Minibinder variants against a CopG family protein

The target is a ribbon-helix-helix protein of the CopG family, from Actinomycetota.

Target sequence: MATTRSRRGDRPPSQRRDVGLTVPRWVKAELLDAAAALDRSAGEWVLAAAEEYGRALHDALAEVEVRRRPRVDDATFTALELTPDERDALDDQAVACGLNRSAFVTSVSRLALGEELDAVVAPLVEPG

Starting binder sequence: SNWEEVAELAKEFRKKVRGVKSIKDLSAEGKKLMAKIMKMAKIDEETFLDFLRKEYGFKEDEDKGKSNKEILREVKEEVKNQ

Structure prediction before any mutation:
């Protein structure tokens, strides 16, 4: 039985939209489980991961040559529900790390899932 | 760490790309921001061009004329000589 209420049909000033990216399938599965464990959406979980680990990721990458991002083995599409402001902030953080959206999200998610910084950084600096 | 500074520059750059679909159409201020971001974040050209295309909606290379990579290099040199 759905006990929904009428809402005032107002739309918020910033609506959440699906923001697309690709991540390894295992990363998607683990981040969804982690988000659900905290009663968060995947988008909320990823934003928190970026806030917590983005600086460390940036600092590690600033000391190495950054190449085209790693190919994403066993990659799958993932949609995050984010406001335009949240999407833009995430993309600004990715650019600041020298990464596209997918590589940035994958990396901070792996850090938030407990992987070591060196292991997360290694695929981002493939030899040319 | 300059992460917060570069992220703020990226935010300002996003404002300069509003309605822009090609590097050659960036304002002088947009070109300067782009060059500074790429230098400070150490973004390689291919990663940055990919970001412009996928996230900012920039056009692909045209069959005739200079490639976006060539245009990007010219803009970086132009800003360097200021």

All structures and outcomes here are computed predictions, not experimental measurements.

1. W3R is expected to weaken the complex with the target greatly. In the starting design, W3 of binder helix 1 lies against target G54, R55, H58, Q93 and A96. The variant has no reliable bound position, so its contacts are unknown. Arginine probably suits this patch poorly because it gives up nonpolar surface and brings a positive charge toward target R55.

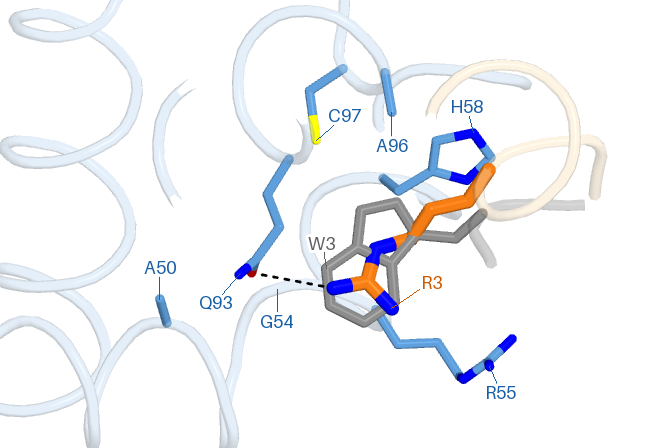
W3R, with the old side chain in gray, the new one in orange, and target residues including R55, H58, Q93 and A96 in blue. The close-ups each come from a single predicted structure, whose polar contacts are dashed; the text goes by what most predictions agree on, which may be fewer bonds.

2. Predicted engagement of the target by the R14Y, I37V, I43P, D44E variant falls sharply. Beforehand, binder R14 forms salt bridges with target D88 and D92, I37 grazes target V95, and loop residues I43 and D44 rest on target G98 and R67, respectively. The variant cannot be placed with confidence. Lost charge pairing or a proline-constrained loop could be responsible, but the four mutations cannot be separated.

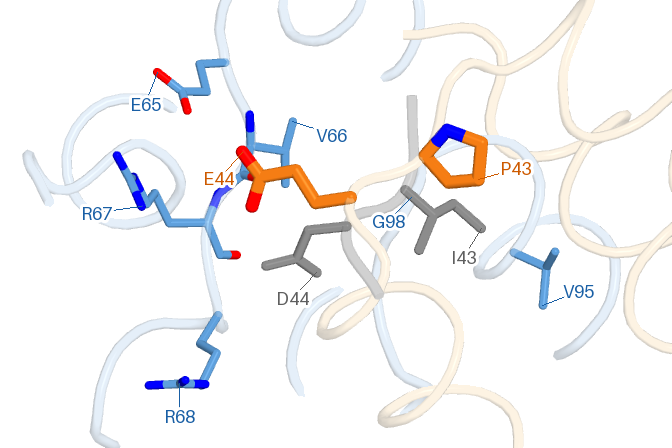
D44E and I43P, overlaid on the earlier design's pose, with target R67, R68, V95 and G98.

3. Within the binder, the combined V6M, D44S, E46K and D50E changes decrease predicted affinity for the target. M6 keeps target A96 and reaches H58, while S44 retains only a faint touch on target R67. Position 46 has no stable contact either way, and E50 trades a marginal contact with target N100 for packing against R69. These mixed changes single out no cause.

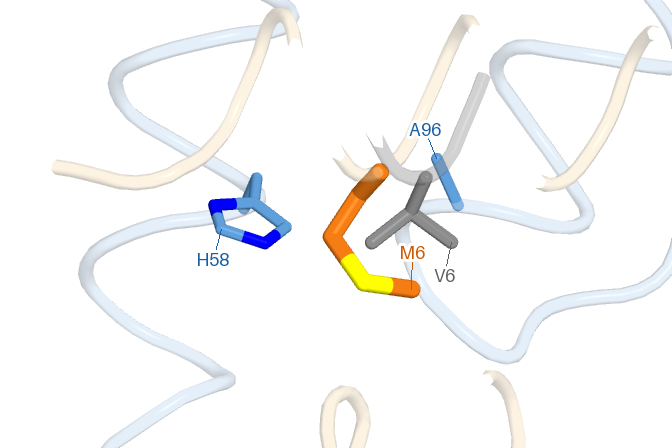
V6M with target H58 and A96.

4. The A10K variant is predicted to leave this binder much less able to bind the target. A10, in helix 1, sits against target D92 and V95, and with lysine no dependable binding geometry emerges. Although lysine could in principle pair with target D92, its long side chain probably does not fit where the helix approaches so closely.

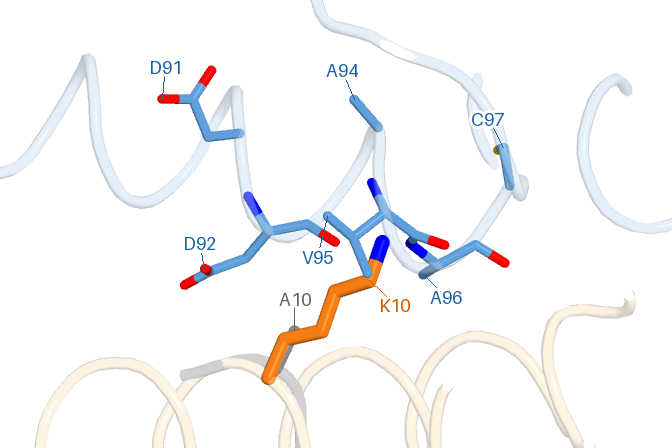
A10K, overlaid on the earlier design's pose, with target D91, D92, V95 and A96.

5. Y56W is expected to strengthen the complex. Y56, in helix 3, only brushes target D92, whereas W56 packs against target V95. Binder W3 also gains a hydrogen bond to the backbone of target Q93, and binder T47 meets target N100. The larger indole ring plausibly covers the nonpolar valine better. Y56W is carried forward in the best design so far.

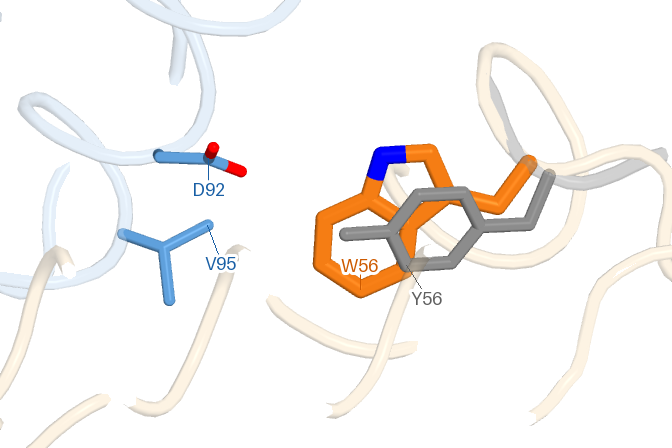
Y56W, with the old binder overlaid on the new pose, beside target D92 and V95.

6. With E4R, R18N, A41P and I43Q together, modelled engagement of the target drops steeply. In the best design so far, binder E4 pairs with target R55, A41 touches target A96, and I43 lies on target V95 and G98. Binder R18 has no lasting contact. The variant's placement is uncertain. Charge repulsion at position 4, proline in helix 2 and a polar residue at 43 are all possible causes.

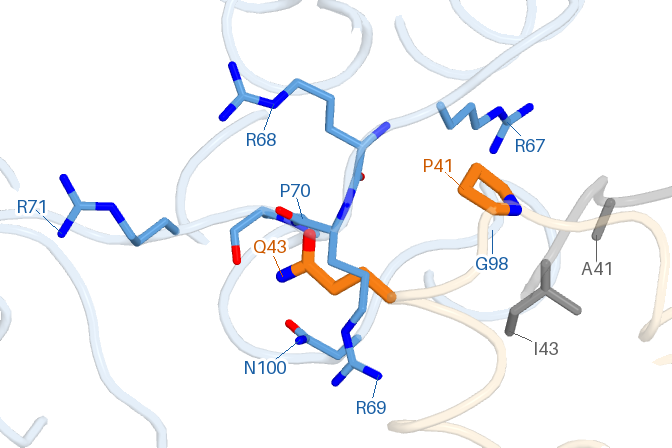
A41P and I43Q, overlaid on the earlier design's pose, with target R67, R68, R69, G98 and N100.

7. The R14N change greatly decreases the binder's predicted affinity. From helix 1, R14 packs against target D88 and forms salt bridges with both D88 and D92, while N14 manages only a hydrogen bond to D92. Binder W3, A41 and I43 also lose contacts. This acidic patch appears to need the reach and positive charge that asparagine lacks.

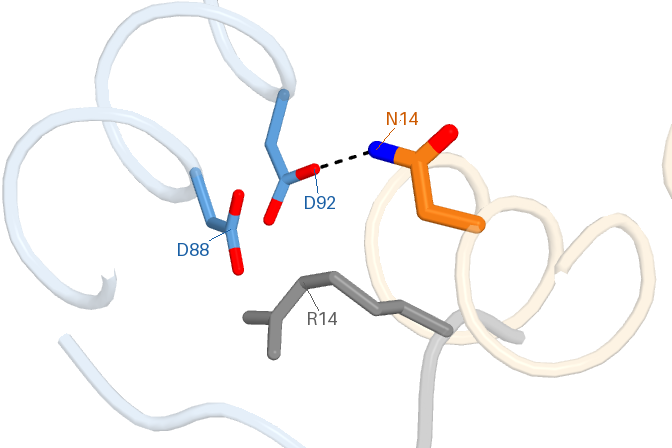
R14N with target D88 and D92.

8. The E55S variant is predicted to leave the binder better able to bind. E55, in helix 3, forms a salt bridge with target R101 but sits close to the negative charge of target D91. S55 instead touches D91 and hydrogen-bonds to it. Binder R14 adds a bond to the backbone of target D88, and binder F51 reaches target A94. Relieving the repulsion seems to outweigh losing the salt bridge. E55S is kept alongside Y56W.

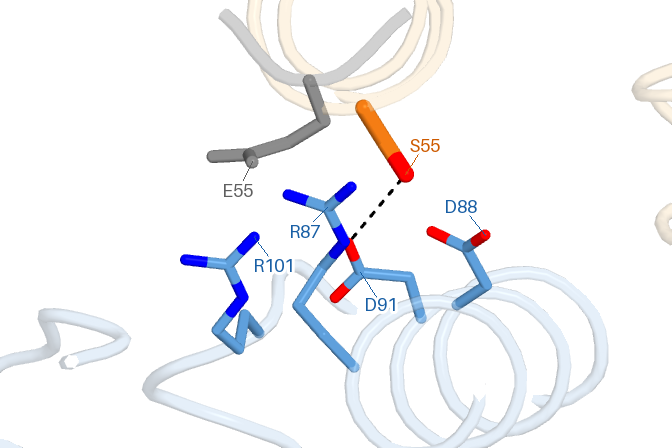
E55S with target R87, D88, D91 and R101.

9. E4Q is expected to leave the strength of the complex essentially unchanged. The salt bridge from binder E4 to target R55 becomes a hydrogen bond with packing against the same arginine. A neutral polar partner apparently serves about as well as an acidic one here. The best design so far retains E4.

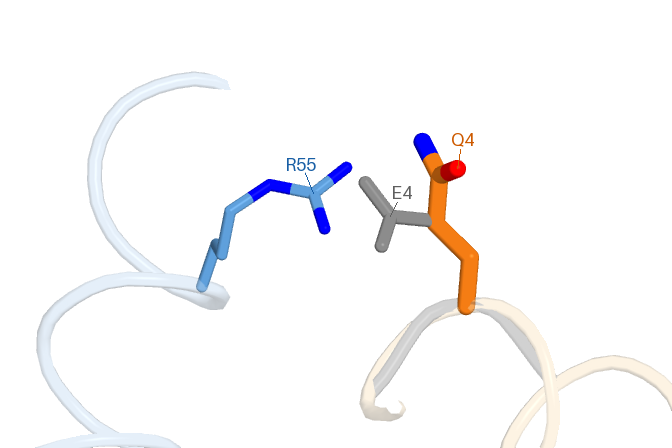
E4Q with target R55.

10. Predicted engagement of the target by the W3M, A7I, A10N, K54E variant intensifies. In helix 1, M3 keeps target R55, H58 and Q93 but gives up G54, A96 and the bond to the Q93 backbone. I7 turns a glancing contact with target D92 into packing, and N10 hydrogen-bonds to D92 while staying against target V95. In helix 3, K54 only skims target R87, whereas E54 forms hydrogen bonds across target N100, R101 and S102. That network is an attractive explanation, but no mutation is tested alone. All four are carried forward.

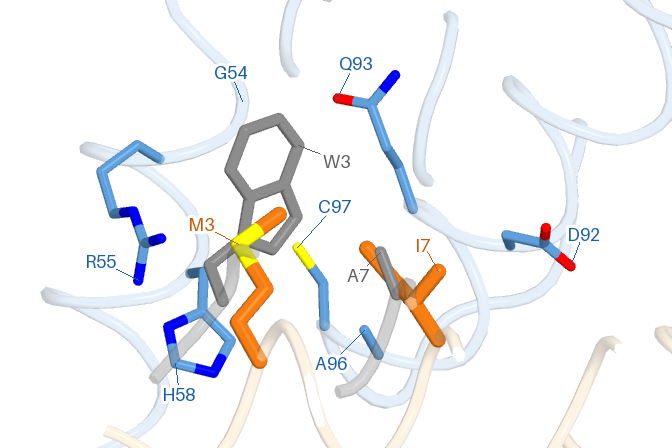
W3M and A7I with target R55, H58, D92, Q93 and A96.

11. Within the binder, the I43L change lowers computed affinity. I43, in the loop between helices 2 and 3, rests on target G98 and L99, but L43 reaches only G98. Binder E54 also loses its hold on target N100, despite new hydrogen bonds elsewhere from binder S1 and K42. The two side chains are the same size, so isoleucine's branching near the backbone probably fits better.

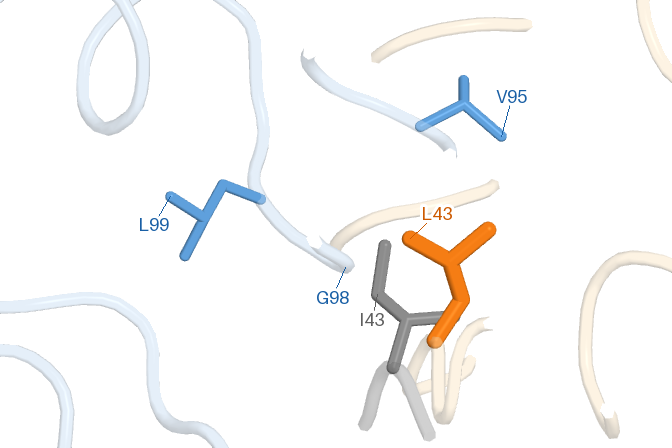
I43L with target V95, G98 and L99.

12. The V6I variant is predicted to leave the binder about as able to bind as before. Both side chains pack from helix 1 against target V95 and A96. The extra carbon seems tolerated but finds no new partner, and V6 stays.

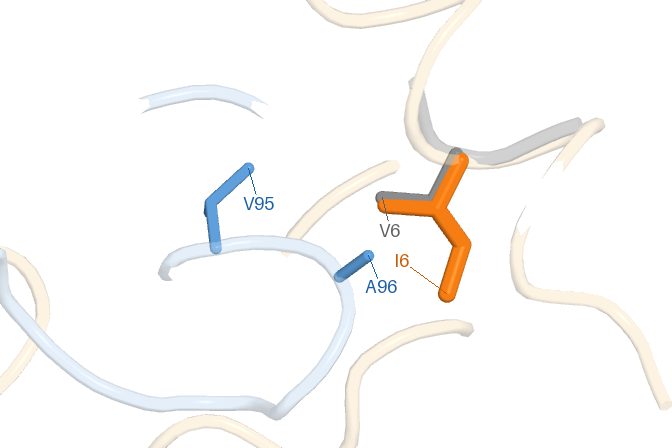
V6I with target V95 and A96.

13. F48H is expected to weaken the complex. F48, in helix 3, only grazes target V95, and H48 has no persistent target contact. Nearby, binder F51 shifts from target D91 toward G98 and L99, and binder I43 loses target L99. With so little direct contact at stake, phenylalanine may matter mainly by supporting its neighbors within the binder.

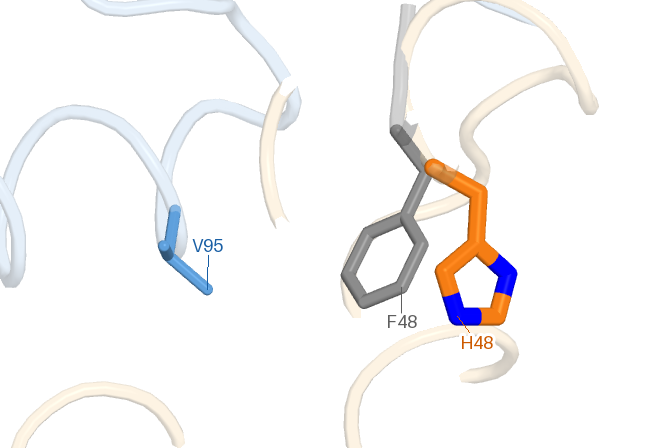
F48H with target V95.

14. Modelled engagement of the target by the M3Y variant wanes. Y3 keeps methionine's contacts with target R55, H58 and Q93, adds G54 and A96, and hydrogen-bonds to Q93. However, binder R14 loses its bond to the target D88 backbone, A41 its backbone bond to target R67, and I43 its contact with target L99. The local gains may come at the cost of how the rest of the binder sits.

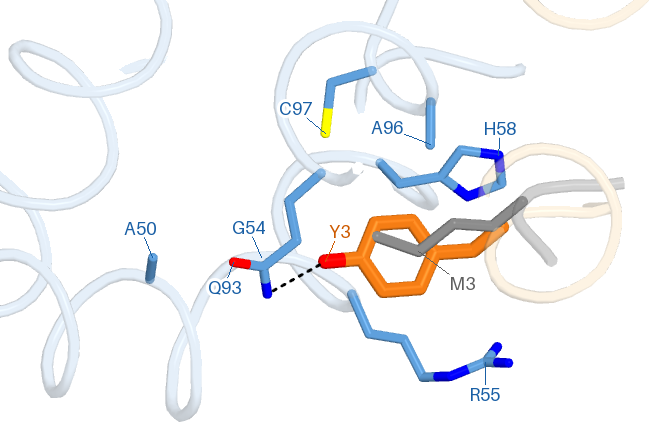
M3Y with target G54, R55, H58, Q93 and A96.

15. The D50N change decreases the binder's predicted affinity. D50, in helix 3, lies against target R69 and N100 and forms a salt bridge with R69, while N50 holds no stable contact. Since asparagine has nearly the same shape as aspartate, the negative charge is likely what holds this position to the target's arginine-rich loop.

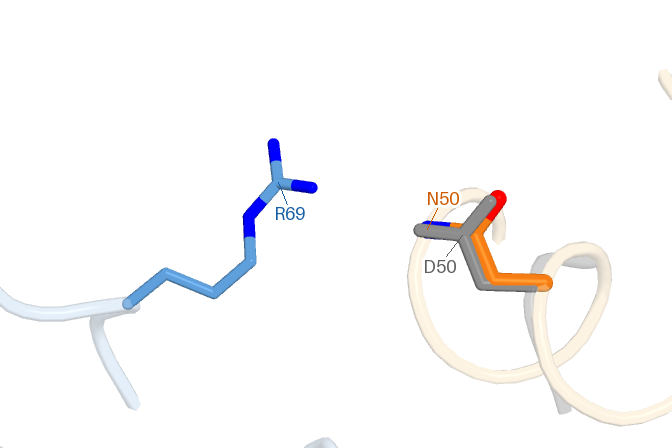
D50N, with the old binder overlaid on the new pose, beside target R69.

16. The A41W variant is predicted to leave the binder far less able to bind. This helix 2 position keeps its backbone hydrogen bond to target R67, and the new ring reaches target G98. Yet binder K42 loses its bond to the backbone of target A62, and binder I43 and T47 both leave target L99. The bulky ring probably displaces the adjoining binder loop.

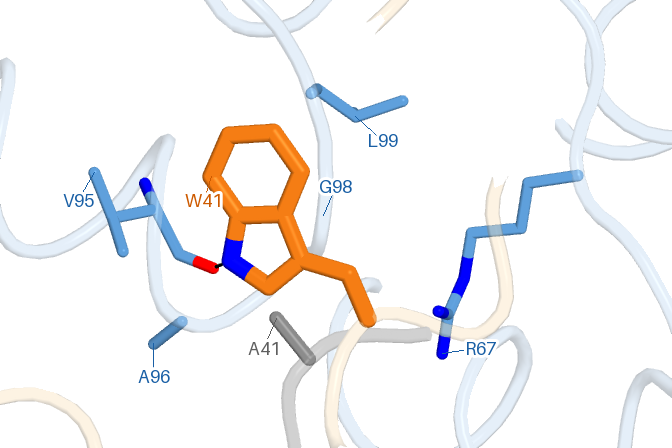
A41W with target R67, G98 and L99.

17. S55Y is expected to weaken the complex severely. Serine's hydrogen bond to target D91 gives way to a ring that lies against target D91, V95 and N100 and bonds to the backbone of L99 and R101. Meanwhile, binder V6 loses target V95, and binder I43 and T47 lose target L99. Tyrosine seems to make room for itself by disturbing the surrounding interface.

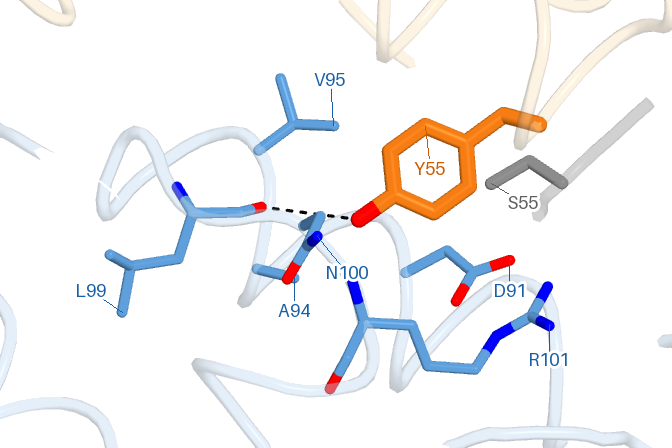
S55Y with target D91, V95, L99, N100 and R101.

18. Predicted engagement of the target by the N10A, T47N, E54K, S55E variant declines sharply. A10 loses the hydrogen bond to target D92. In helix 3, N47 leaves target L99 and N100 and only skims R67, R68 and R69, while K54 loses the whole network with target N100, R101 and S102. E55 regains the salt bridge to target R101 but again sits near D91. Three of these mutations restore starting residues, and their shares of the loss are unresolved, although variant 8 suggests that S55E contributes.

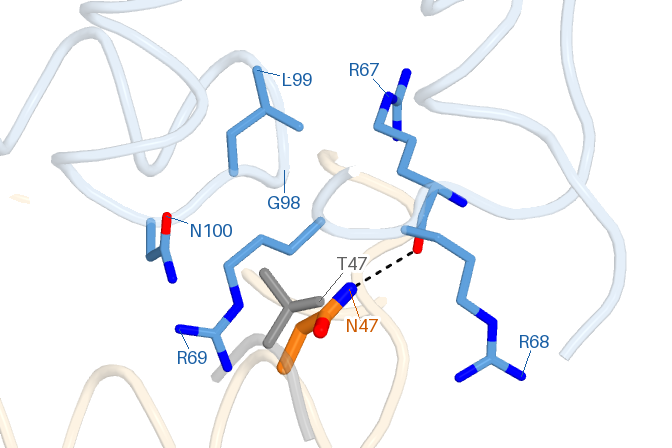
T47N with target R67, R68, R69, L99 and N100.

The best design overall is variant 10, which carries W3M, A7I, A10N, K54E, E55S and Y56W. It is predicted to bind far better than the starting design, and its interface is modelled with confidence.

Final binder sequence: SNMEEVIELNKEFRKKVRGVKSIKDLSAEGKKLMAKIMKMAKIDEETFLDFLRESWGFKEDEDKGKSNKEILREVKEEVKNQ

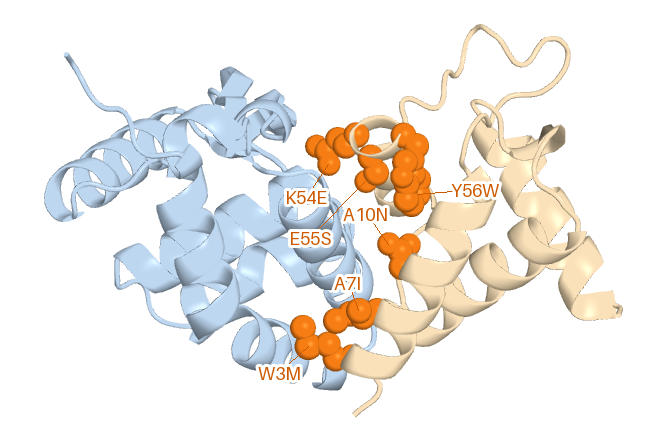
The whole final complex, with the target in pale blue, the binder in pale orange, and side chains that differ from the start as orange spheres.

The predictions favor a binder that matches the target's acidic helix and its basic loop separately. Facing target D88, D91 and D92, they favor arginine at binder position 14 and a small, neutral hydrogen-bonding residue such as serine at 55. Facing target R69, they favor aspartate at 50. Binder I7 and N10 against target D92, and binder E54 against target N100 to S102, are favored as part of a group that also includes M3. Either glutamate or glutamine serves at position 4, beside target R55.

For packing, the predictions favor methionine at binder position 3, against target R55, H58 and Q93, and valine or isoleucine at 6, against target V95 and A96. They also favor a small residue at 41, isoleucine at 43 against target G98 and L99, and phenylalanine at 48. Tryptophan is preferred to tyrosine at 56, although it is not among the final design's steady contacts. Binder T47 and F51 complete the interface around target N100, but neither is varied alone.

The predictions disfavor positive charge at binder positions 3 and 10, removal of the charge at 14 or 50, an acid at 55, and bulky rings at 41 or 55. Extra contacts from one larger side chain do not tend to improve predicted binding when established contacts elsewhere are lost.